# Designing an antibody Fv against a DUF4258 domain protein

Target, a DUF4258 domain-containing protein from a Candidatus Woesearchaeota archaeon: MMGGIYTTRPIKEIGSKAFRRLLKGREIAVSSHALDHIERKERKIFKEEELIRIAGKDNPRKCHLQENGRYSAYYRKPGGYTKIVIELENDNAVIVSFMNVIELPKIR

Starting Fv: VH: QVQLLQGGAGLLKPSETLSLTCAVYGGLFSRYIWSWIRQPPGKGLEWIGEIMDEDTTNYNPSLESRISISVDTSKNQVFLRVRFVTAADTAVYFCSGEYEDPSSDDDTEIWGQGTMVTVSS VL: DIVMTQSPLSLPVTPGEPASISCRSSQSMLSYGIPELLVWYLQKPGQAPHLLIYLASSRASGVPGRFSGSGSGTDFTLKISRVEVEDVGVYYCMQEDARPDTFGQGTKLEIK

Predicted complex (target, then binder):
Amino acid sequence: MMGGIYTTRPIKEIGSKAFRRLLKGREIAVSSHALDHIERKERKIFKEEELIRIAGKDNPRKCHLQENGRYSAYYRKPGGYTKIVIELENDNAVIVSFMNVIELPKIR
Amino acid sequence: QVQLLQGGAGLLKPSETLSLTCAVYGGLFSRYIWSWIRQPPGKGLEWIGEIMDEDTTNYNPSLESRISISVDTSKNQVFLRVRFVTAADTAVYFCSGEYEDPSSDDDTEIWGQGTMVTVSS
Amino acid sequence: DIVMTQSPLSLPVTPGEPASISCRSSQSMLSYGIPELLVWYLQKPGQAPHLLIYLASSRASGVPGRFSGSGSGTDFTLKISRVEVEDVGVYYCMQEDARPDTFGQGTKLEIK
Repeated sequence: MMGGIYTTRPIKEIGSKAFRRLLKGREIAVSSHALDHIERKERKIFKEEELIRIAGKDNPRKCHLQENGRYSAYYRKPGGYTKIVIELENDNAVIVSFMNVIELPKIR
Repeated sequence: QVQLLQGGAGLLKPSETLSLTCAVYGGLFSRYIWSWIRQPPGKGLEWIGEIMDEDTTNYNPSLESRISISVDTSKNQVFLRVRFVTAADTAVYFCSGEYEDPSSDDDTEIWGQGTMVTVSS
Repeated sequence: DIVMTQSPLSLPVTPGEPASISCRSSQSMLSYGIPELLVWYLQKPGQAPHLLIYLASSRASGVPGRFSGSGSGTDFTLKISRVEVEDVGVYYCMQEDARPDTFGQGTKLEIK
């Protein structure tokens, strides 16, 4: 696992097929921290089960590995994209944050 | 289960446009990543590109100026067009679909039977 | 583009014996605690390719346990512990590490 000084900077684009293969055999869950955000923002975009469904069933339109070892995946929605940040742990894929964005990220 | 049936013209003259169709049966069309791959006679495989929806395509840079991949979701069809063909475009063309369900052990990568395309010299 | 180089290009094998196919990439595949994005396909005579191995070492559904993949960095290997007649065909490695996806030249496995 990468150290705590690593950032969210994209270091590697991951193809949608490859990302889906990395998830295979892993149980998808939402972290305690992300759950707390959902409960405070219930009328916002997502509930826990919907985040799990998107990450489990949908193909991201863009995906990259962050310097900190997490994956940013961008899923199509009306009017833009849902960004879901996922951390792979043992037999789990843990959703650690989420947000809606209008456009896919540009490479810096 | 999901099945792929390929169609399109198999014999072309130089400079014509190759048009191929991949019809998809029995599946959740929008959940798959659709790809085109070609194989010149007696040679290896070359990735042409992929499409997830009308706005999301990725093409092999070596072909990008001459190709387009598109879908018609109302008919569950995937298309490949290659403009300005030459003898170098002679190959068997495969469509394939891939959908990985992390909660399932089932293999969901499927391939069409291939379409032989010959461009006269 | 990443160039994938396979060896041998032709592999005659006696049934029951092991086989090993090498695949080398022109660029090191980066690993940040995750498996390399390397795939193996088998194309049996007259058929489309089908997936054998993904993520360098994971067997696809329905692939017999006699197939195993290994390797890292630039060097990858597909092994068949005991070749069976049904294993005849052309084996391709493919990288998904950087676009465009690229295949090795293929290794034709055939029975002596």

Binder residues carry the prefix H: (heavy chain) or L: (light chain), and target residues carry none. Numbering is sequential along each chain.

The site was strongly basic. CDR-H3 faced the helical residues Lys17, Arg20, Arg21 and Lys57 and the loop residue Lys24, while CDR-H2 met Arg61 and Arg76 on the strands. The light chain lay against Lys12, Ala18, Leu22, Leu65 and Tyr71. All structures and binding effects here are computed estimates, not measurements.

## H:Glu98Phe

H:Glu98, in CDR-H3, rested against Lys17. With phenylalanine there, the binder was predicted to outbind the starting design, and the change was kept. The ring lay on both Lys17 and Arg20. Their long side chains offer hydrocarbon surface, which probably suited a ring better than a glutamate that had made no salt bridge.

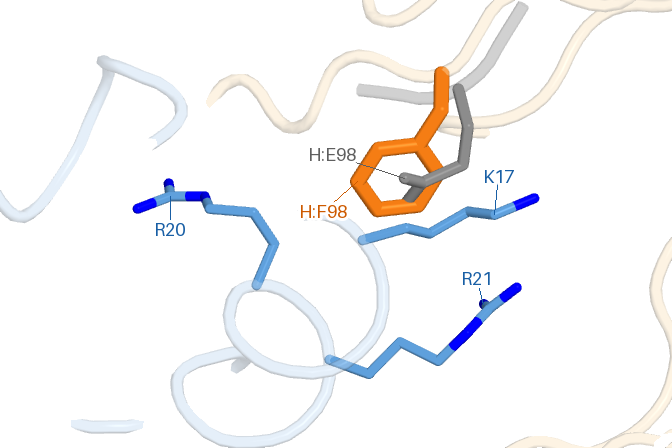
H:Glu98Phe beside Lys17, Arg20 and Arg21, with the old side chain gray, the new one orange and target residues blue. In every panel, a dashed line is a polar contact in that particular model; the discussion ignores those that don't recur across predictions.

## H:Asp53Asn and H:Glu100Lys

H:Asp53, in CDR-H2, formed salt bridges with Arg61 and Arg76, and H:Glu100, in CDR-H3, leaned on Lys24. The pair weakened predicted binding and was dropped. The asparagine touched Arg61 but made neither bridge, and the lysine only grazed Arg20. Losing two acids at a basic site was probably costly, though their shares could not be separated.

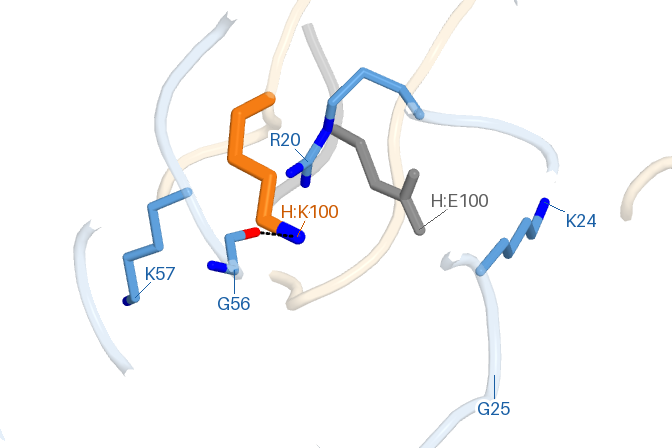
H:Glu100Lys near Arg20, Lys24 and Lys57.

## L:Ser31Asp

L:Ser31, in CDR-L1, touched Lys12. The model estimated that aspartate did not change binding, so serine stayed. A salt bridge to Lys12 formed, but its benefit may have been offset by the cost of pulling both charges from water.

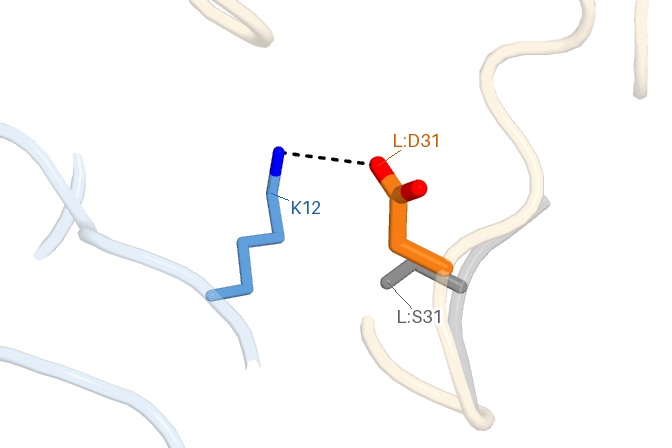
L:Ser31Asp beside Lys12.

## L:Leu55Met

L:Leu55, in CDR-L2, sat against Arg21 and Leu22. Methionine made a likely poorer binder than the best design so far and was discarded. It touched the same residues, so the contacts did not explain the loss.

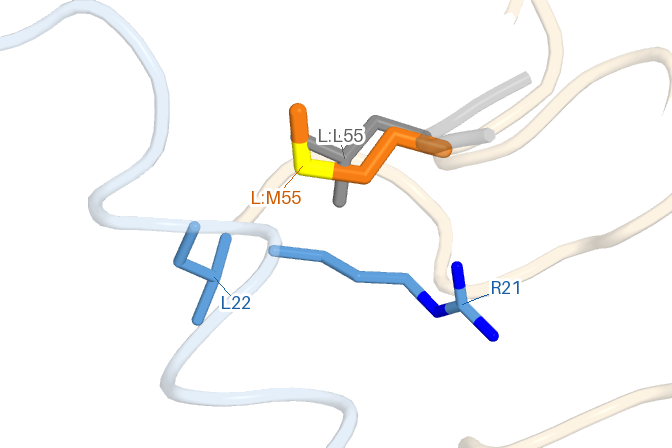
L:Leu55Met beside Arg21 and Leu22.

## H:Thr108Ile

H:Thr108, in CDR-H3, only brushed Lys24. Predicted affinity with isoleucine stood below that of the best design so far, and threonine remained. The isoleucine found no lasting contact. Contacts shifted elsewhere, including loss of the H:Asp55 bridge to Arg76, suggesting an indirect effect.

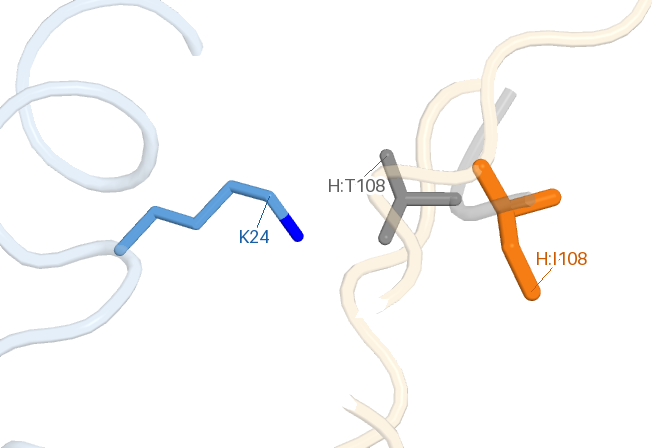
H:Thr108Ile near Lys24.

## H:Asp53His and L:Ile34Tyr

H:Asp53 bridged Arg61 and Arg76, while L:Ile34, in CDR-L1, lightly touched Ile14 and Tyr71. With both changes, the binder was expected to underperform the best design so far, and neither was kept. The histidine touched Arg61 and hydrogen-bonded to the Asn59 backbone. The tyrosine reached Tyr71 and hydrogen-bonded to the Leu88 backbone. These gains may not have repaid the lost arginine bridges.

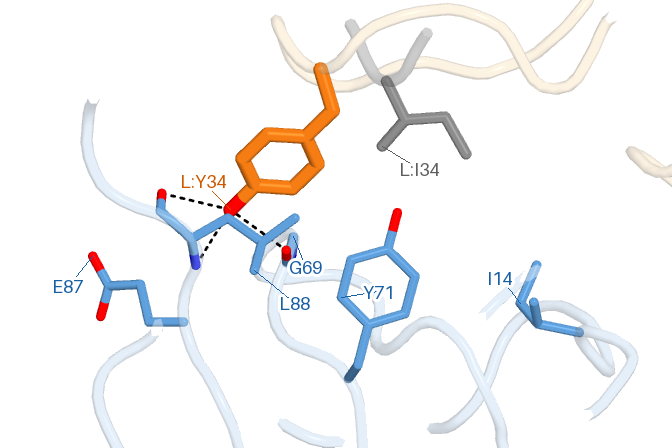
L:Ile34Tyr near Ile14, Tyr71 and Leu88.

## H:Asp101Asn and H:Pro102Gly

In CDR-H3, H:Asp101 grazed Lys57 and H:Pro102 lay on Gly56 and Lys57. The changes left predicted binding unchanged and were not adopted. The backbone of H:Asn101 hydrogen-bonded to Lys57, while the glycine made only glancing contacts. Either these side chains mattered little or the effects cancelled.

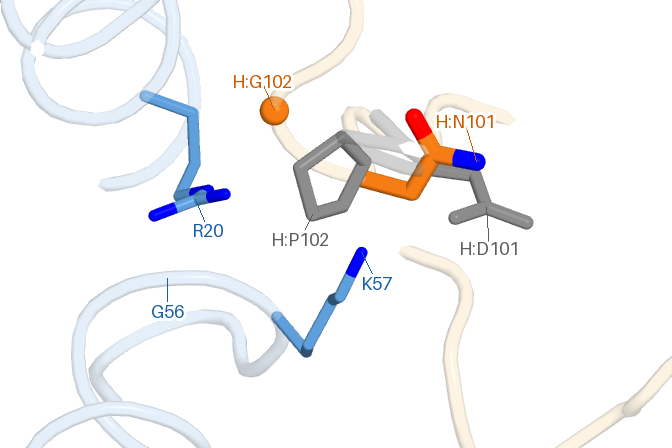
H:Pro102Gly and H:Asp101Asn near Arg20, Gly56 and Lys57.

## L:Leu55Ile

L:Leu55 rested on Arg21 and Leu22. The model estimated that isoleucine made no difference to binding, and leucine stayed. Isoleucine touched both residues only faintly, yet fared better than methionine had. A compact, branched side chain may have mattered more here than the extent of contact.

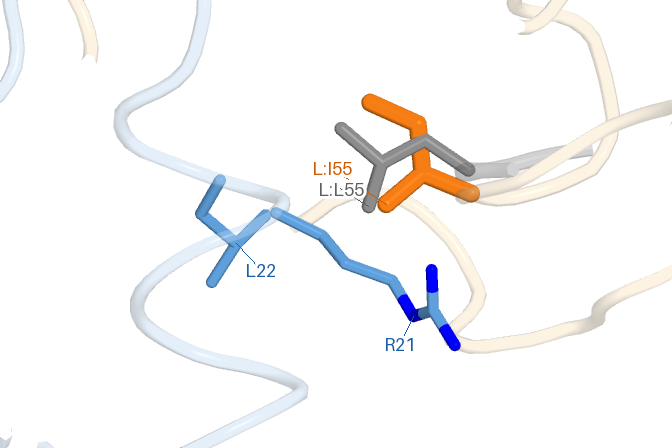
L:Leu55Ile beside Arg21 and Leu22.

## L:Tyr32Thr

L:Tyr32, in CDR-L1, covered Ile11 and Leu65. The threonine variant was likely on par with the best design so far and was not carried forward. Only a slight touch on Leu65 remained, suggesting that this ring had contributed little.

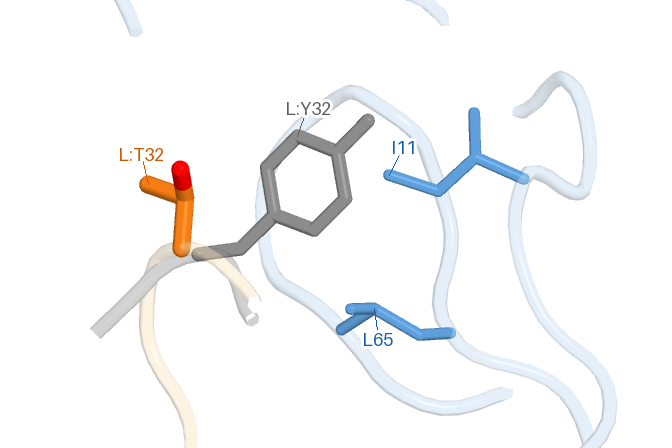
L:Tyr32Thr near Ile11 and Leu65.

## L:Ile34Asp and L:Tyr54Arg

L:Ile34 skimmed Ile14 and Tyr71, and the framework residue L:Tyr54 lay against Arg21. Computed affinity after both changes stood level with the best design so far, which was retained. The aspartate hydrogen-bonded to Tyr71 and touched Leu88, while the arginine lay against Lys24. New contacts may have balanced lost ones, including that of L:Pro35 with Leu22.

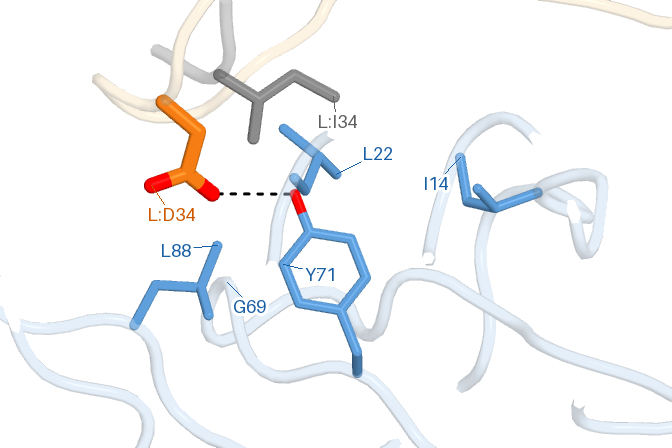
L:Ile34Asp near Ile14, Tyr71 and Leu88.

## H:Arg31Lys, H:Asp53Lys, H:Asp101Ser and L:Leu55Tyr

H:Arg31, in CDR-H1, hydrogen-bonded through its backbone to Asn59 and sat near the like charges of Arg53 and Lys57. H:Asp53 bridged Arg61 and Arg76, H:Asp101 grazed Lys57, and L:Leu55 touched Arg21 and Leu22. With all four replaced, the binder was predicted to fall far short of the best design so far, and the set was dropped.

H:Lys31 kept the backbone bond, H:Ser101 brushed Arg20, and L:Tyr55 added hydrogen bonds to the backbone of Arg21 and Leu22. H:Lys53 paired with Asp58 but lost both arginine bridges and approached the target's Arg53. That charge reversal was a plausible cause, though it was not isolated.

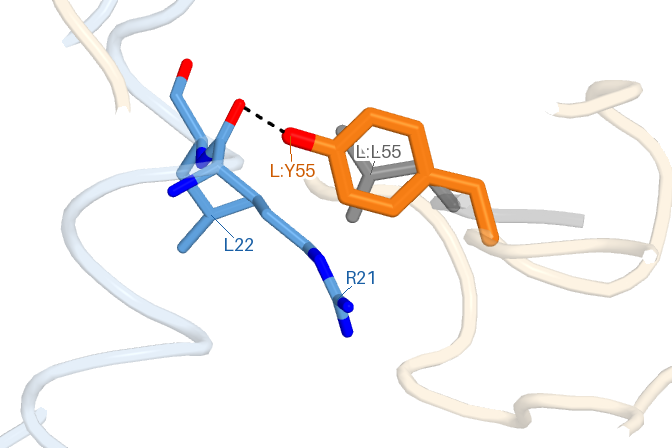
L:Leu55Tyr beside Arg21 and Leu22.

## H:Tyr32Leu

H:Tyr32, in CDR-H1, made slight contact with Asn59. Leucine weakened modelled binding and was discarded. It made no stable target contact, although H:Glu100 and H:Glu109 gained salt bridges. The tyrosine may have supported the loop's shape, since its own contact seemed too small to explain the loss.

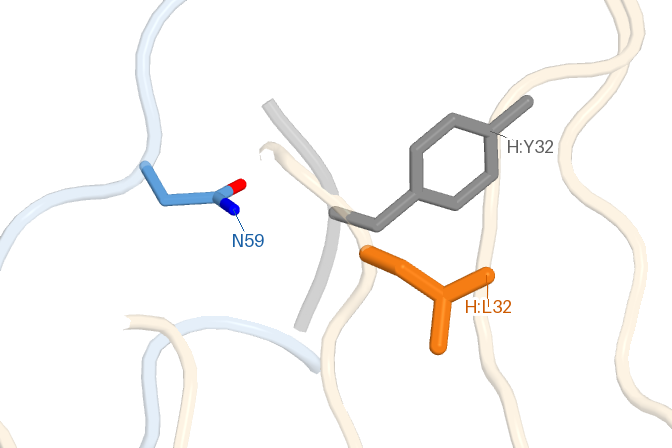
H:Tyr32Leu near Asn59.

## H:Asp107Leu and L:Asp101Phe

Neither H:Asp107, in CDR-H3, nor L:Asp101, in CDR-L3, had a steady contact with the target. The model estimated that the pair boosted binding, and both were kept. H:Leu107 settled against Arg20, Arg21 and Lys24, and H:Glu100 gained bridges to Arg20 and Lys57. L:Phe101 remained out of contact. Nonpolar packing on the basic side chains was the likeliest explanation, but an indirect contribution from L:Phe101 could not be excluded.

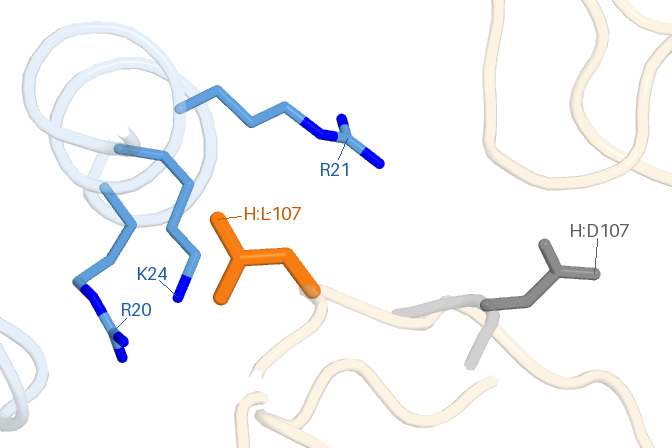
H:Asp107Leu near Arg20, Arg21 and Lys24, with the old binder laid onto the new pose.

## H:Ile33Lys and H:Asp55Glu

H:Ile33, in CDR-H1, nestled against Ser16, Lys17 and Asn59, and H:Asp55, in CDR-H2, bridged Arg76. Together the changes made a likely poorer binder than the best design so far and were dropped. The glutamate preserved the bridge, whereas the lysine touched only Lys17. Lost packing and a positive charge beside Lys17 were the probable causes.

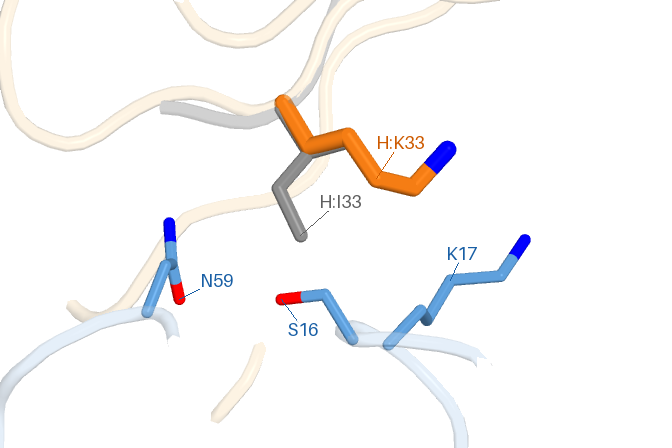
H:Ile33Lys beside Ser16, Lys17 and Asn59.

## H:Met52Ile, H:Asp55Arg, L:Ser31Tyr and L:Ile34Leu

In CDR-H2, H:Met52 touched Ser16 and Arg61, and H:Asp55 bridged Arg76. L:Ser31 by then had no steady contact, and L:Ile34 lay on Leu22. Predicted affinity after these changes stood above that of the best design so far, and all four were carried forward.

L:Tyr31 covered Lys12 and Leu65, and L:Leu34 fitted against Lys12, Ile14 and Tyr71. H:Ile52 kept the Arg61 contact. H:Arg55 lay against Arg76 despite their like charges, while H:Asp53 regained its bridge to that residue. Better CDR-L1 packing may have driven the gain, but no change was tested alone.

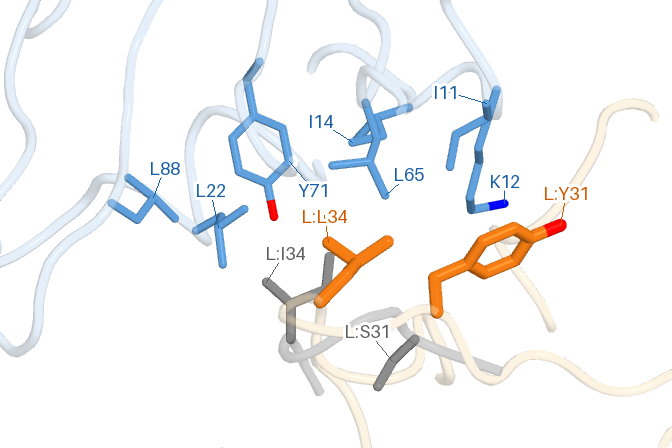
L:Ile34Leu and L:Ser31Tyr near Lys12, Ile14, Leu65 and Tyr71.

## H:Asp53Leu

H:Asp53 lay against Arg61 and bridged both it and Arg76. With leucine there, the binder was expected to underperform the best design so far, so aspartate stayed. The leucine touched Asn59 and Arg61 but could form no salt bridge, and H:Arg55 lost contact with Arg76. This single change was the clearest sign that packing could not replace the acid here.

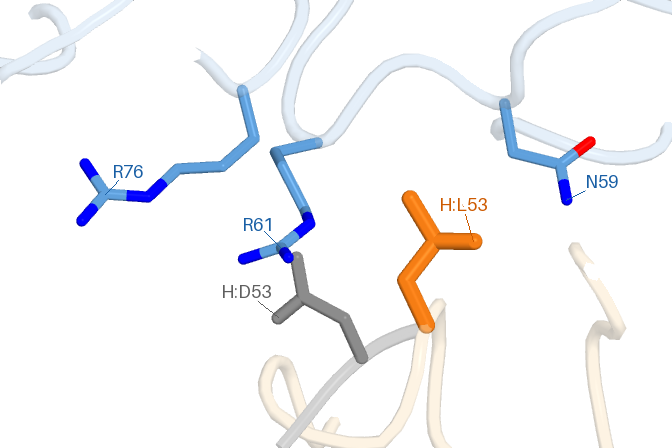
H:Asp53Leu near Asn59, Arg61 and Arg76.

## H:Asp53Glu, H:Phe98Trp, H:Asp106Tyr and L:Leu37Trp

H:Asp53 held both arginines, and H:Phe98 lay across Lys17, Arg20 and Arg21. H:Asp106, in CDR-H3, brushed Lys24, and L:Leu37, in CDR-L1, touched Ala18. The set greatly weakened predicted binding and was discarded.

H:Glu53 bridged Arg61 but not Arg76, H:Trp98 lost Arg21, and H:Tyr106 made no lasting contact. L:Trp37 reached both Ala18 and Leu22. H:Glu109 also lost its bridges to Lys17 and Arg21. The larger rings may have crowded the helix, though no single change could be blamed.

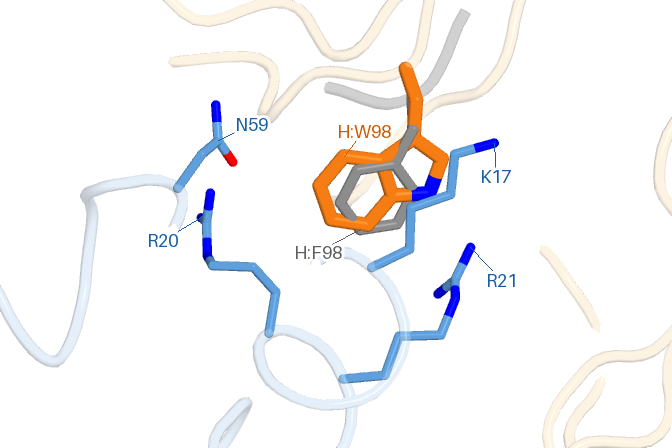
H:Phe98Trp beside Lys17, Arg20 and Arg21.

## The resulting design and what the target wants

The best design combined H:Met52Ile, H:Asp55Arg, H:Glu98Phe, H:Asp107Leu, L:Ser31Tyr, L:Ile34Leu and L:Asp101Phe. It was predicted to bind far better than the start, with a confidently modelled interface.

Final Fv: VH: QVQLLQGGAGLLKPSETLSLTCAVYGGLFSRYIWSWIRQPPGKGLEWIGEIIDERTTNYNPSLESRISISVDTSKNQVFLRVRFVTAADTAVYFCSGFYEDPSSDDLTEIWGQGTMVTVSS VL: DIVMTQSPLSLPVTPGEPASISCRSSQSMLYYGLPELLVWYLQKPGQAPHLLIYLASSRASGVPGRFSGSGSGTDFTLKISRVEVEDVGVYYCMQEDARPFTFGQGTKLEIK

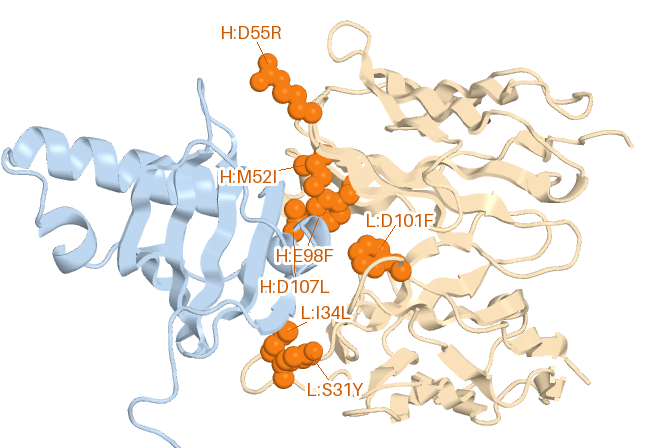
The final complex, with the target pale blue, the binder pale orange and side chains that differ from the start as orange spheres.

The predictions favored nonpolar side chains against the stems of Lys17, Arg20, Arg21 and Lys24, with acids nearby to meet the charged tips. H:Phe98 and H:Leu107 supplied the packing, and H:Glu100, H:Asp105 and H:Glu109 the salt bridges. Facing Arg61 and Arg76, they favored aspartate at H:53, since every variant that replaced it fared worse, even one with glutamate.

They also favored keeping H:Tyr32, H:Ile33, H:Thr108 and a branched aliphatic residue at L:55. L:Tyr31 and L:Leu34 appeared to suit the patch formed by Lys12, Ile14, Leu65 and Tyr71, although that evidence came from a combined variant.

The predictions argued against lysine at H:33, H:53 or H:100 and against adding several large rings at once, all likewise judged from combined variants. Charge alone was a poor guide: an extra bridge to Lys12 brought no predicted gain, and an improved variant placed an arginine beside Arg76.